Changing a minibinder against a PemK/MazF family toxin

The starting design is a 90-residue helical minibinder that rests its second, third and fourth helices on a type II toxin-antitoxin system PemK/MazF family toxin from an unclassified Bifidobacterium. All structures and effects here are computed, and none has been confirmed by experiment.

Target: MVMQFFKGDVICTDFHPPKGHEQTKRRYAVVISNDDFNKECNLQIVCPISNGNNGFPLHFNIEDSLLNGHDAKYGKVSGFVQVEQMKSFDLNARDTEYIGRLSPVMMRRLTSAALSCLY

Starting binder: GRATENQARVMLRALFDHPEDAGDEYYDFIESLFLSEDAADRKIAKLATVVAAAVVNLGPEEVTVATVRAQAEKFFKSEKMLDLLEDLLR

Backbone model:
């Protein structure tokens, strides 16, 4: 069954497919691509979540913004959304797990930050 | 333009007075300016975006013009942009 992803979804997926016997690295990310893009394309644009805090304005702490989320089997969801590190993935072609959604206010912040990289 | 700068000052003052209340009106303003034909408006949109991000990152009790400028220095290399930011926040 093909999963449908929406803007604001927090997911966990393999960022680097394994080579040979290497282990995969799983990371949390937020879907920033809009719902029409996600529906009509095989790719999603995501921003990774990392634990580093360097105070860079495009890095947003997700604490308190995660709605309906639960601790994934990989631990409590925490960290900073790194908007400038956005990537394009085929999330259905990866072992992707839905985690939750970010609040609408946080998505407004992330969208504005992404726009600031493009204009 | 000058009308955009005046509106930006109003929006930024409201953000500083109630950092927890930044909502749809603030981001509607920012997003509309990114579509403007006037490059000055687009610069204001970038400034407003970075200020909002800095305010969120600092938390309400640490928000001042100086602390926001310090956060913005990690994003903007242009002294002209940083000076405009301070002018809009005053």
């Amino acid at each position: 069954m093909v999963m449908q992803f929406f803007k604001g979804d927090v997911i966990c997926t393999d960022f680097h497919p394994p080579k040979g016997h290497e282990q995969t690295k799983r990371r949390y990310a937020v879907v920033i691509s809009n719902d029409d893009f996600n529906k009509e394309c095989n790719l999603q644009i995501v921003c990774p979540i990392s634990n580093g805090n360097n105070g860079f304005p495009l890095h947003f702490n997700i604490e308190d913004s995660l709605l309906n989320g639960h601790d994934a089997k990989y631990g409590k969801v925490s960290g900073f959304v790194q908007v400038e590190q956005m990537k394009s993935f085929d999330l259905n072609a990866r072992d992707t797990e839905y985690i939750g959604r970010l609040s609408p206010v946080m998505m407004r912040r992330l969208t504005s930050a992404a726009l600031s990289c493009l204009y | 333009g000058r009308a955009t700068e005046n509106q930006a000052r109003v929006m930024l003052r409201a953000l500083f007075d109630h950092p927890e209340d930044a909502g749809d009106e603030y981001y509607d303003f920012i997003e509309s300016l990114f579509l403007s034909e006037d490059a000055a408006d687009r610069k204001i949109a970038k400034l407003a975006t970075v200020v909002a991000a800095a305010v969120v990152n600092l938390g309400p009790e640490e928000v001042t013009v100086a602390t926001v400028r310090a956060q913005a220095e990690k994003f903007f290399k242009s002294e002209k942009m940083l000076d405009l930011l301070e002018d809009l926040l005053r």

Binder helix 2 lies along the target's C-terminal helix, around R108. Helix 3 touches both that helix and the target's F56 to F60 stretch, and helix 4 meets the loop in that stretch. Each mutant changes the binder and is compared with the parent, the best design so far.

1. Does the Y27D, V56Y mutant enhance predicted binding? Y27 in helix 2 rests on target R108, R109 and S112, and V56 in helix 3 on R109. Prediction: no, it reduces binding. No reliable bound arrangement emerges. Losing the ring or crowding R109 could each be responsible.

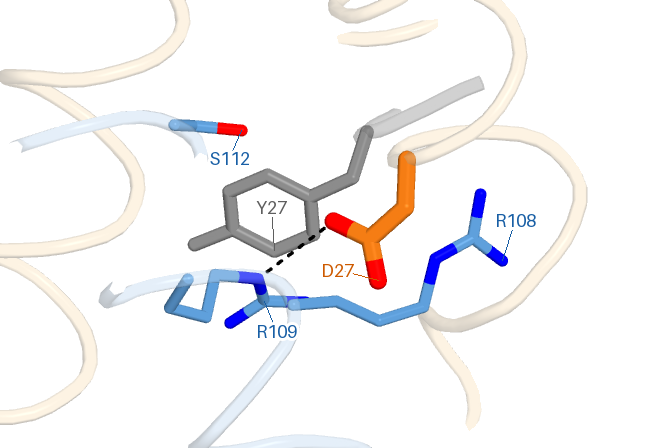
Y27D beside target R108, R109 and S112, with the old side chain gray, the new one orange and target residues blue. Here and below, any dashes link polar atoms that lie close in one sampled model; the text goes by what most predictions agree on, which may be fewer bonds.

2. Does T49A with A53E reduce predicted affinity? In helix 3, T49 touches target S112 and A113, and A53 touches P57 and F60. Prediction: yes, affinity seems to decrease. The placement becomes uncertain. Alanine offers less contact, and glutamate probably suits the nonpolar patch poorly.

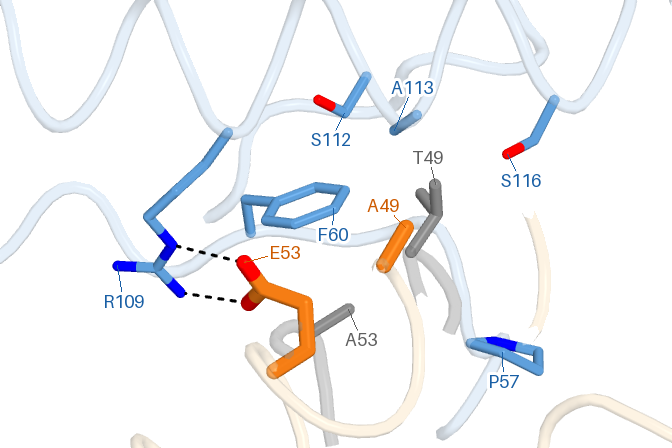
A53E and T49A near target P57, F60, S112 and A113.

3. Is D24W, K74L modelled to bind more tightly or more loosely? D24 in helix 2 forms a salt bridge with target R108, while K74 in helix 4 grazes target N54 to P57. Prediction: more loosely. No dependable complex forms, perhaps because tryptophan cannot replace the charge pair.

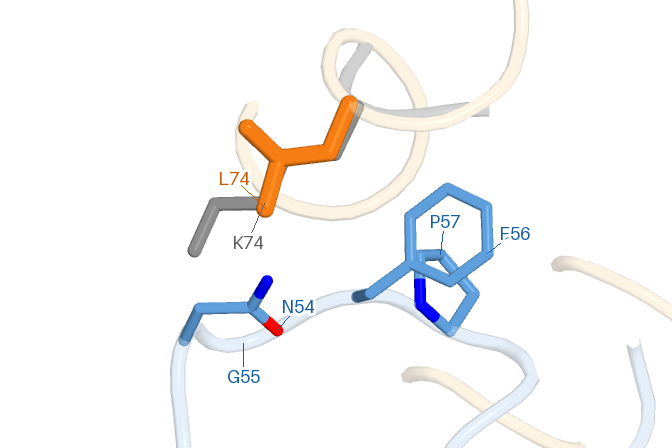
K74L beside target N54 to P57.

4. Does Q71F, F75M enhance predicted binding? In helix 4, Q71 skims target G55 and P57, and F75 lies against F56, P57 and L58. Prediction: yes, greatly, and this becomes the parent. F71 settles on P57, M75 keeps all three partners, and binder K46 gains target S116. Aromatic rings stack well on proline, a plausible reason, though the changes are not separated.

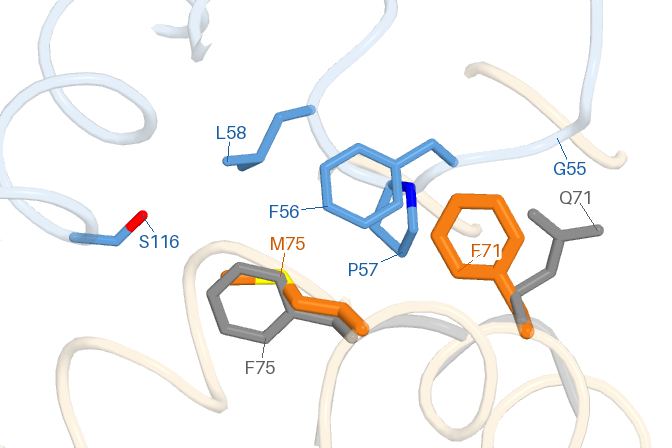
F75M and Q71F beside target G55 to L58.

5. Does E31Q with K74L reduce predicted affinity? E31 in helix 2 pairs with target R108 and touches L115, and K74 now rests on G55. Prediction: yes, affinity seems to decrease. Q31 hardly reaches either partner, while L74 adds target P57. The lost salt bridge may outweigh that extra contact.

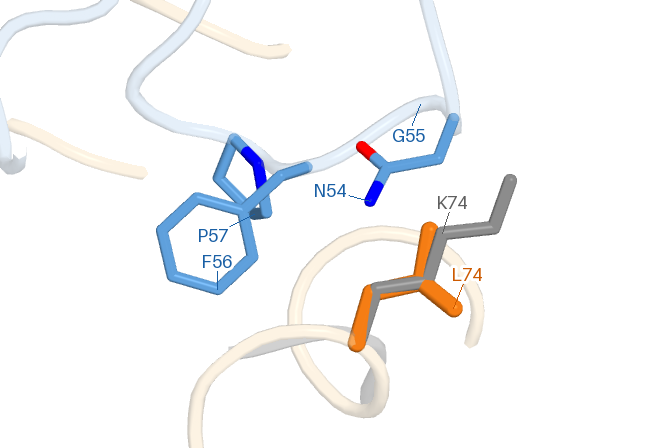
K74L near target G55 and P57.

6. Is F34L, K46Q expected to bind more tightly or more loosely? F34 in helix 2 covers target L115, S116 and Y119. K46 in helix 3 touches S116 and hydrogen-bonds to the Y119 backbone. Prediction: much more loosely. L34 keeps its partners, but Q46 bonds to the S116 backbone instead. Binder T49 slips from target S112 to S116, and binder L35 meets Y119. The helix end may prefer a broad ring and lysine's positive charge.

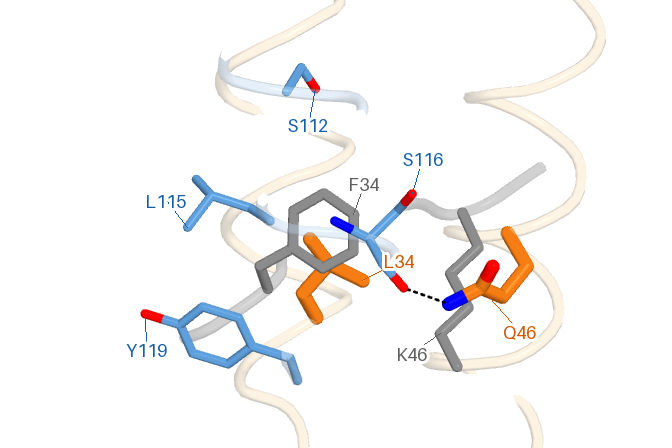
F34L and K46Q near target L115, S116 and Y119.

7. Does D28Y, E31D enhance predicted binding? Both original helix 2 residues form salt bridges with target R108. Prediction: no, it reduces binding sharply. The binder finds no convincing position. Removing one acid and shortening another probably undoes the charge cluster around the arginine.

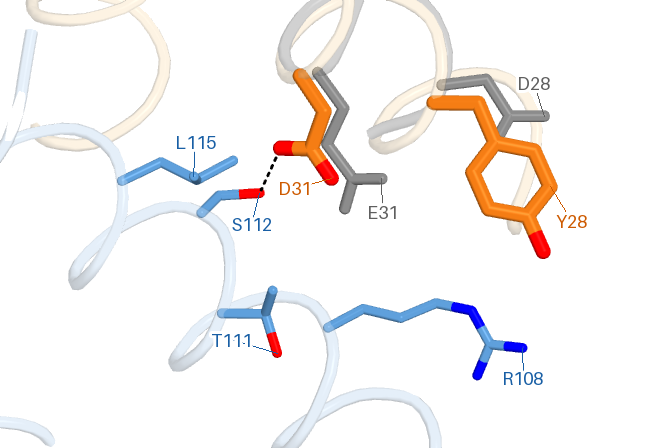
E31D and D28Y near target R108 and L115.

8. Does N57Q with E62R reduce predicted affinity? N57 in helix 3 hydrogen-bonds to the backbone of target H59, while E62, in a loop, has no lasting contact. Prediction: no, affinity seems to increase, and both changes are kept. Q57 bonds to the backbone of target F56, P57 and H59. Its longer reach may help, although R62, still without contact, could contribute through charge.

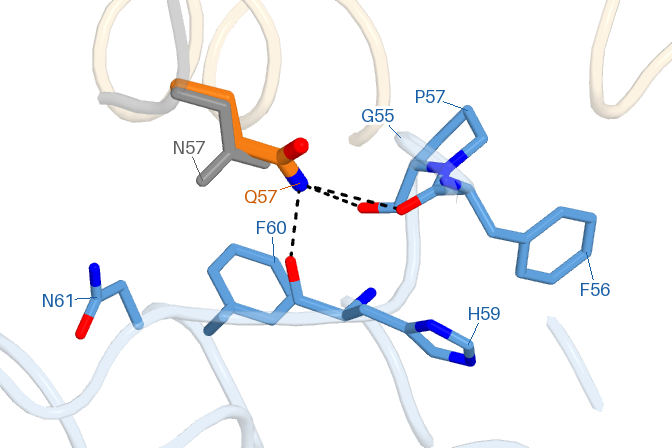
N57Q beside target F56, P57 and H59.

9. Is M11I, A40S, A52G modelled to bind more tightly or more loosely? M11 in helix 1 and both alanines in helix 3 have no regular target partner. Prediction: more loosely. Their replacements have none either, so contacts do not explain the result.

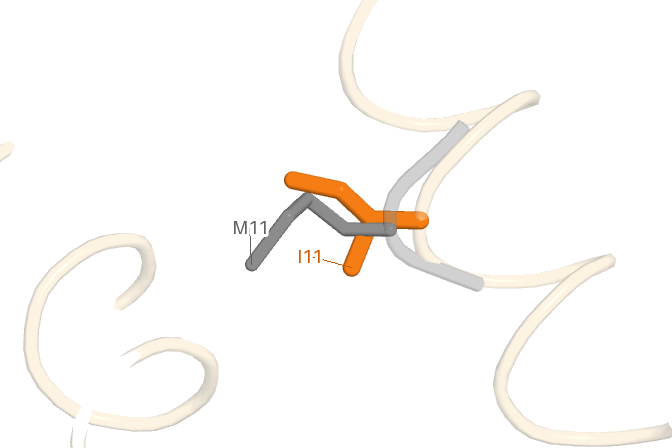
M11I, with no target residue close enough to draw.

10. Does M11I, A40S enhance predicted binding? These are two of the same noncontacting positions, with A52 left in place. Prediction: no, it reduces binding. Neither new residue engages the target, and the loss evidently does not require the glycine.

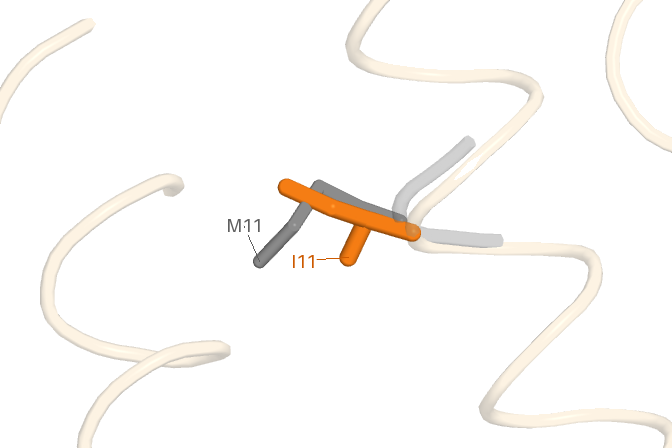
M11I, with no target residue in range.

11. Does M11I with A52G reduce predicted affinity? Again, neither original residue holds the target. Prediction: yes, affinity seems to fall steeply. The new residues stay out of contact, but binder Y27 loses target S112. M11I is common to these three mutants and may disturb the binder's own packing, though it is never tested alone.

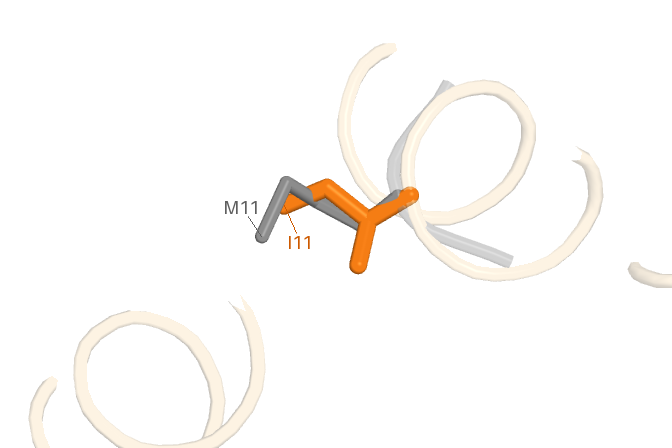
M11I, with no target residue nearby.

12. Is D24E, Y27F, K74Y expected to bind more tightly or more loosely? D24 pairs with target R108, Y27 lies on R108, R109 and S112, and K74 touches G55. Prediction: much more loosely. No trustworthy arrangement appears. Even the two conservative changes alter reach or hydrogen bonding, but the bulky Y74 could also be the cause.

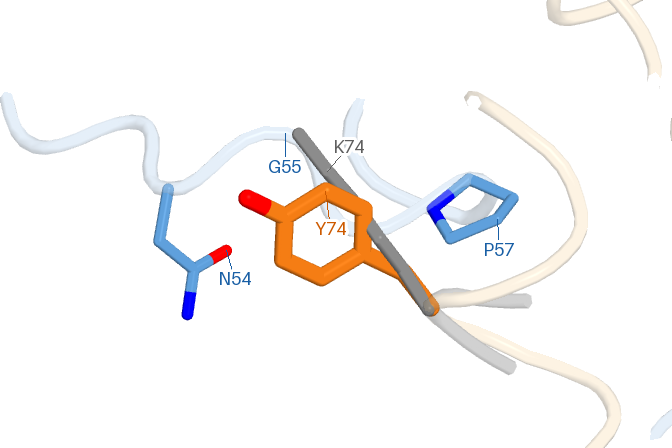
K74Y beside target N54, G55 and P57.

13. Does F16L, F34Y, A52G enhance predicted binding? F34 covers target L115, S116 and Y119, while F16 in helix 1 and A52 make no persistent contact. Prediction: yes, and all three join the parent. Y34 keeps the same partners, and L16 and G52 have none. Binder T49 gains a hydrogen bond to target S112 and K74 reaches P57, while E31 loses target L115 and M75 loses F56. A small reseating may explain the gain, which belongs to no single change.

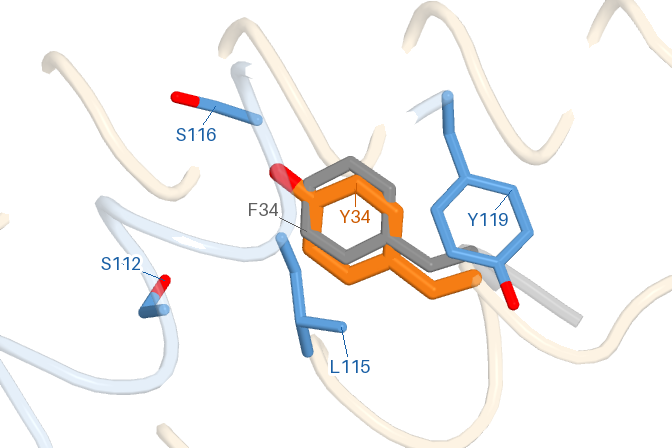
F34Y beside target L115, S116 and Y119.

14. Does A53I with M75K reduce predicted affinity? A53 now touches target F60, and M75 touches P57 and L58. Prediction: yes, affinity seems to drop heavily. I53 adds P57, but K75 leaves the loop and only brushes target S116. Binder K46 loses S116, and T49 loses its hydrogen bond. Extra bulk at 53, or charge on a greasy patch, may displace the binder.

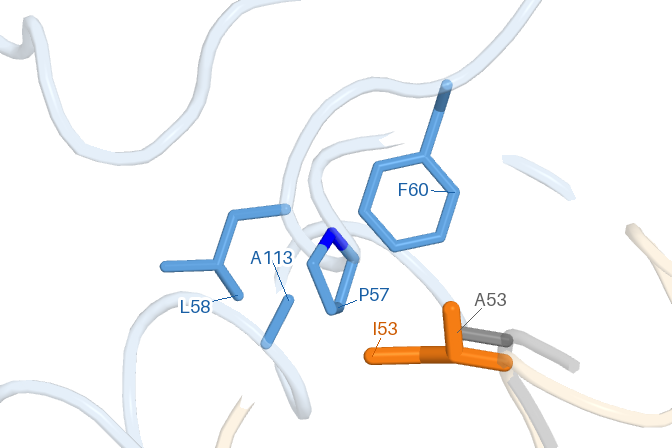
A53I near target P57, L58 and F60.

15. Is Y27F, E31Q, F71L modelled to bind more tightly or more loosely? Y27 meets target R108, R109 and S112, E31 pairs with R108, and F71 covers P57. Prediction: much more loosely. F27 loses S112, Q31 gives up the salt bridge, and L71 stays on P57. Contacts shuffle along the target loop, T49 loses its hydrogen bond, and K46 stops leaning on target Y119. A weakened hold on the target helix is a likely reason.

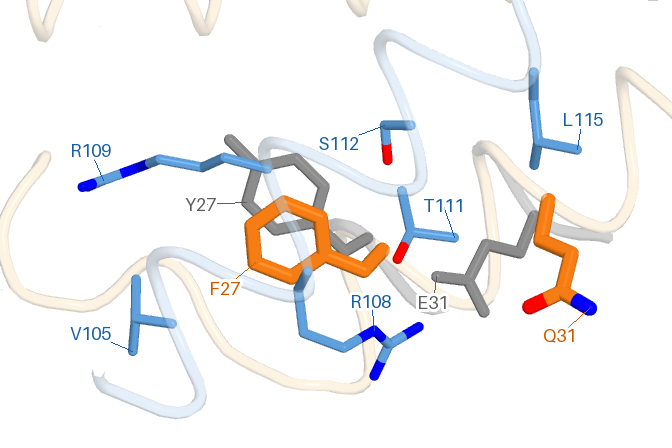
Y27F and E31Q near target R108, R109, S112 and L115.

16. Does Y27E, A53Y enhance predicted binding? Y27 lies along the target helix, and A53 sits against target F60. Prediction: no, it reduces binding greatly. The model cannot place the binder with assurance. An acid may be no substitute for the ring, and tyrosine may overfill position 53.

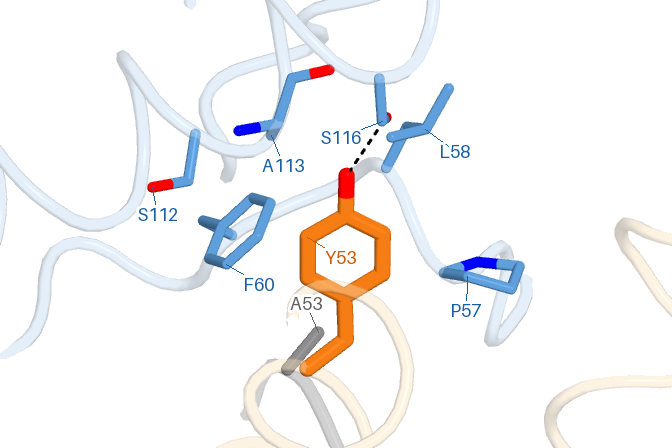
A53Y near target P57, F60 and S112.

17. Does Y27W with F71P reduce predicted affinity? The original rings rest on the target helix and target P57, respectively. Prediction: yes, affinity seems to decrease greatly. W27 keeps its partners and adds target F60, and P71 still touches P57. Binder Y34 and V56 also gain contacts, but the E31 salt bridge and T49 hydrogen bond vanish. The larger ring may shift the interface, or proline may distort helix 4.

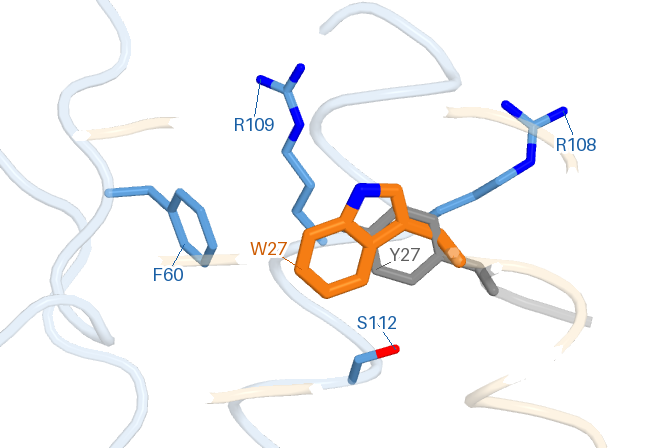
Y27W beside target F60, R108, R109 and S112.

18. Is Y27R, V50N expected to bind more tightly or more loosely? Y27 contacts target R108, R109 and S112, while V50 in helix 3 just grazes P57. Prediction: much more loosely. No credible docking results. Repulsion from the two target arginines is plausible, though the polar N50 may contribute.

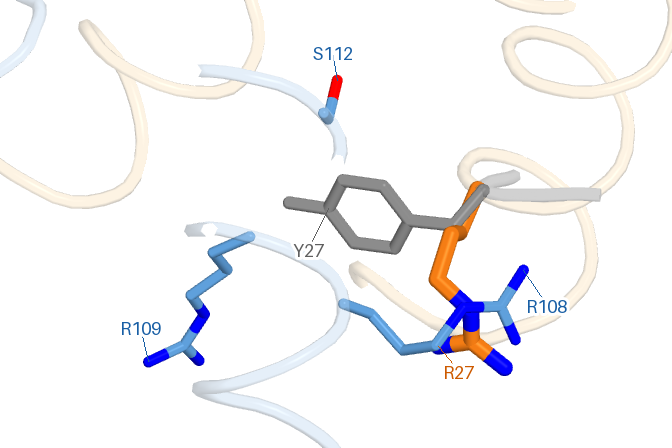
Y27R laid onto the earlier design's pose, beside target R108, R109 and S112.

The best design is mutant 13, which carries F16L, F34Y, A52G, N57Q, E62R, Q71F and F75M. It is predicted to bind far better than the start, with a confidently modelled interface.

Final binder: GRATENQARVMLRALLDHPEDAGDEYYDFIESLYLSEDAADRKIAKLATVVGAAVVQLGPERVTVATVRAFAEKMFKSEKMLDLLEDLLR

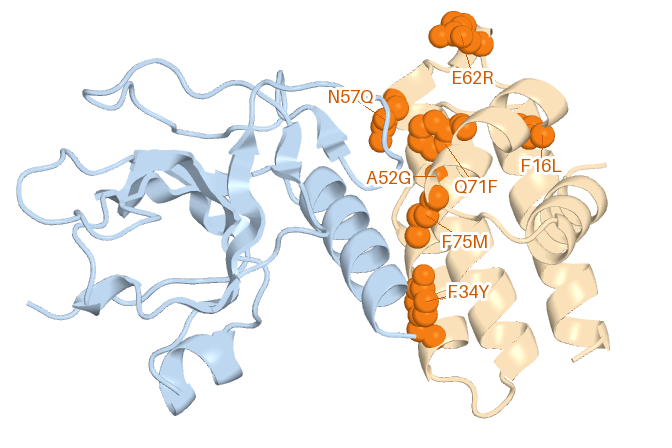
The final complex, with the target pale blue, the binder pale orange and side chains that differ from the start as orange spheres.

Since changes always come in groups, the preferences at single positions are inferences. Along the target helix, the predictions favor binder acids D24, D28 and E31 around target R108, tyrosine at 27 against R108, R109 and S112, and threonine at 49 bonding to S112. Near target Y119, they favor an aromatic ring at 34 and lysine at 46. Across target P57 to F60, they favor a small residue at 53, glutamine at 57 to reach the backbone, an aromatic at 71 and a nonpolar side chain at 75.

They weigh against removing the acids, replacing Y27, enlarging A53, or putting charge at 75 or proline at 71. Added contacts do not appear to compensate for lost salt bridges and hydrogen bonds, and even positions away from the target, such as M11, deserve caution.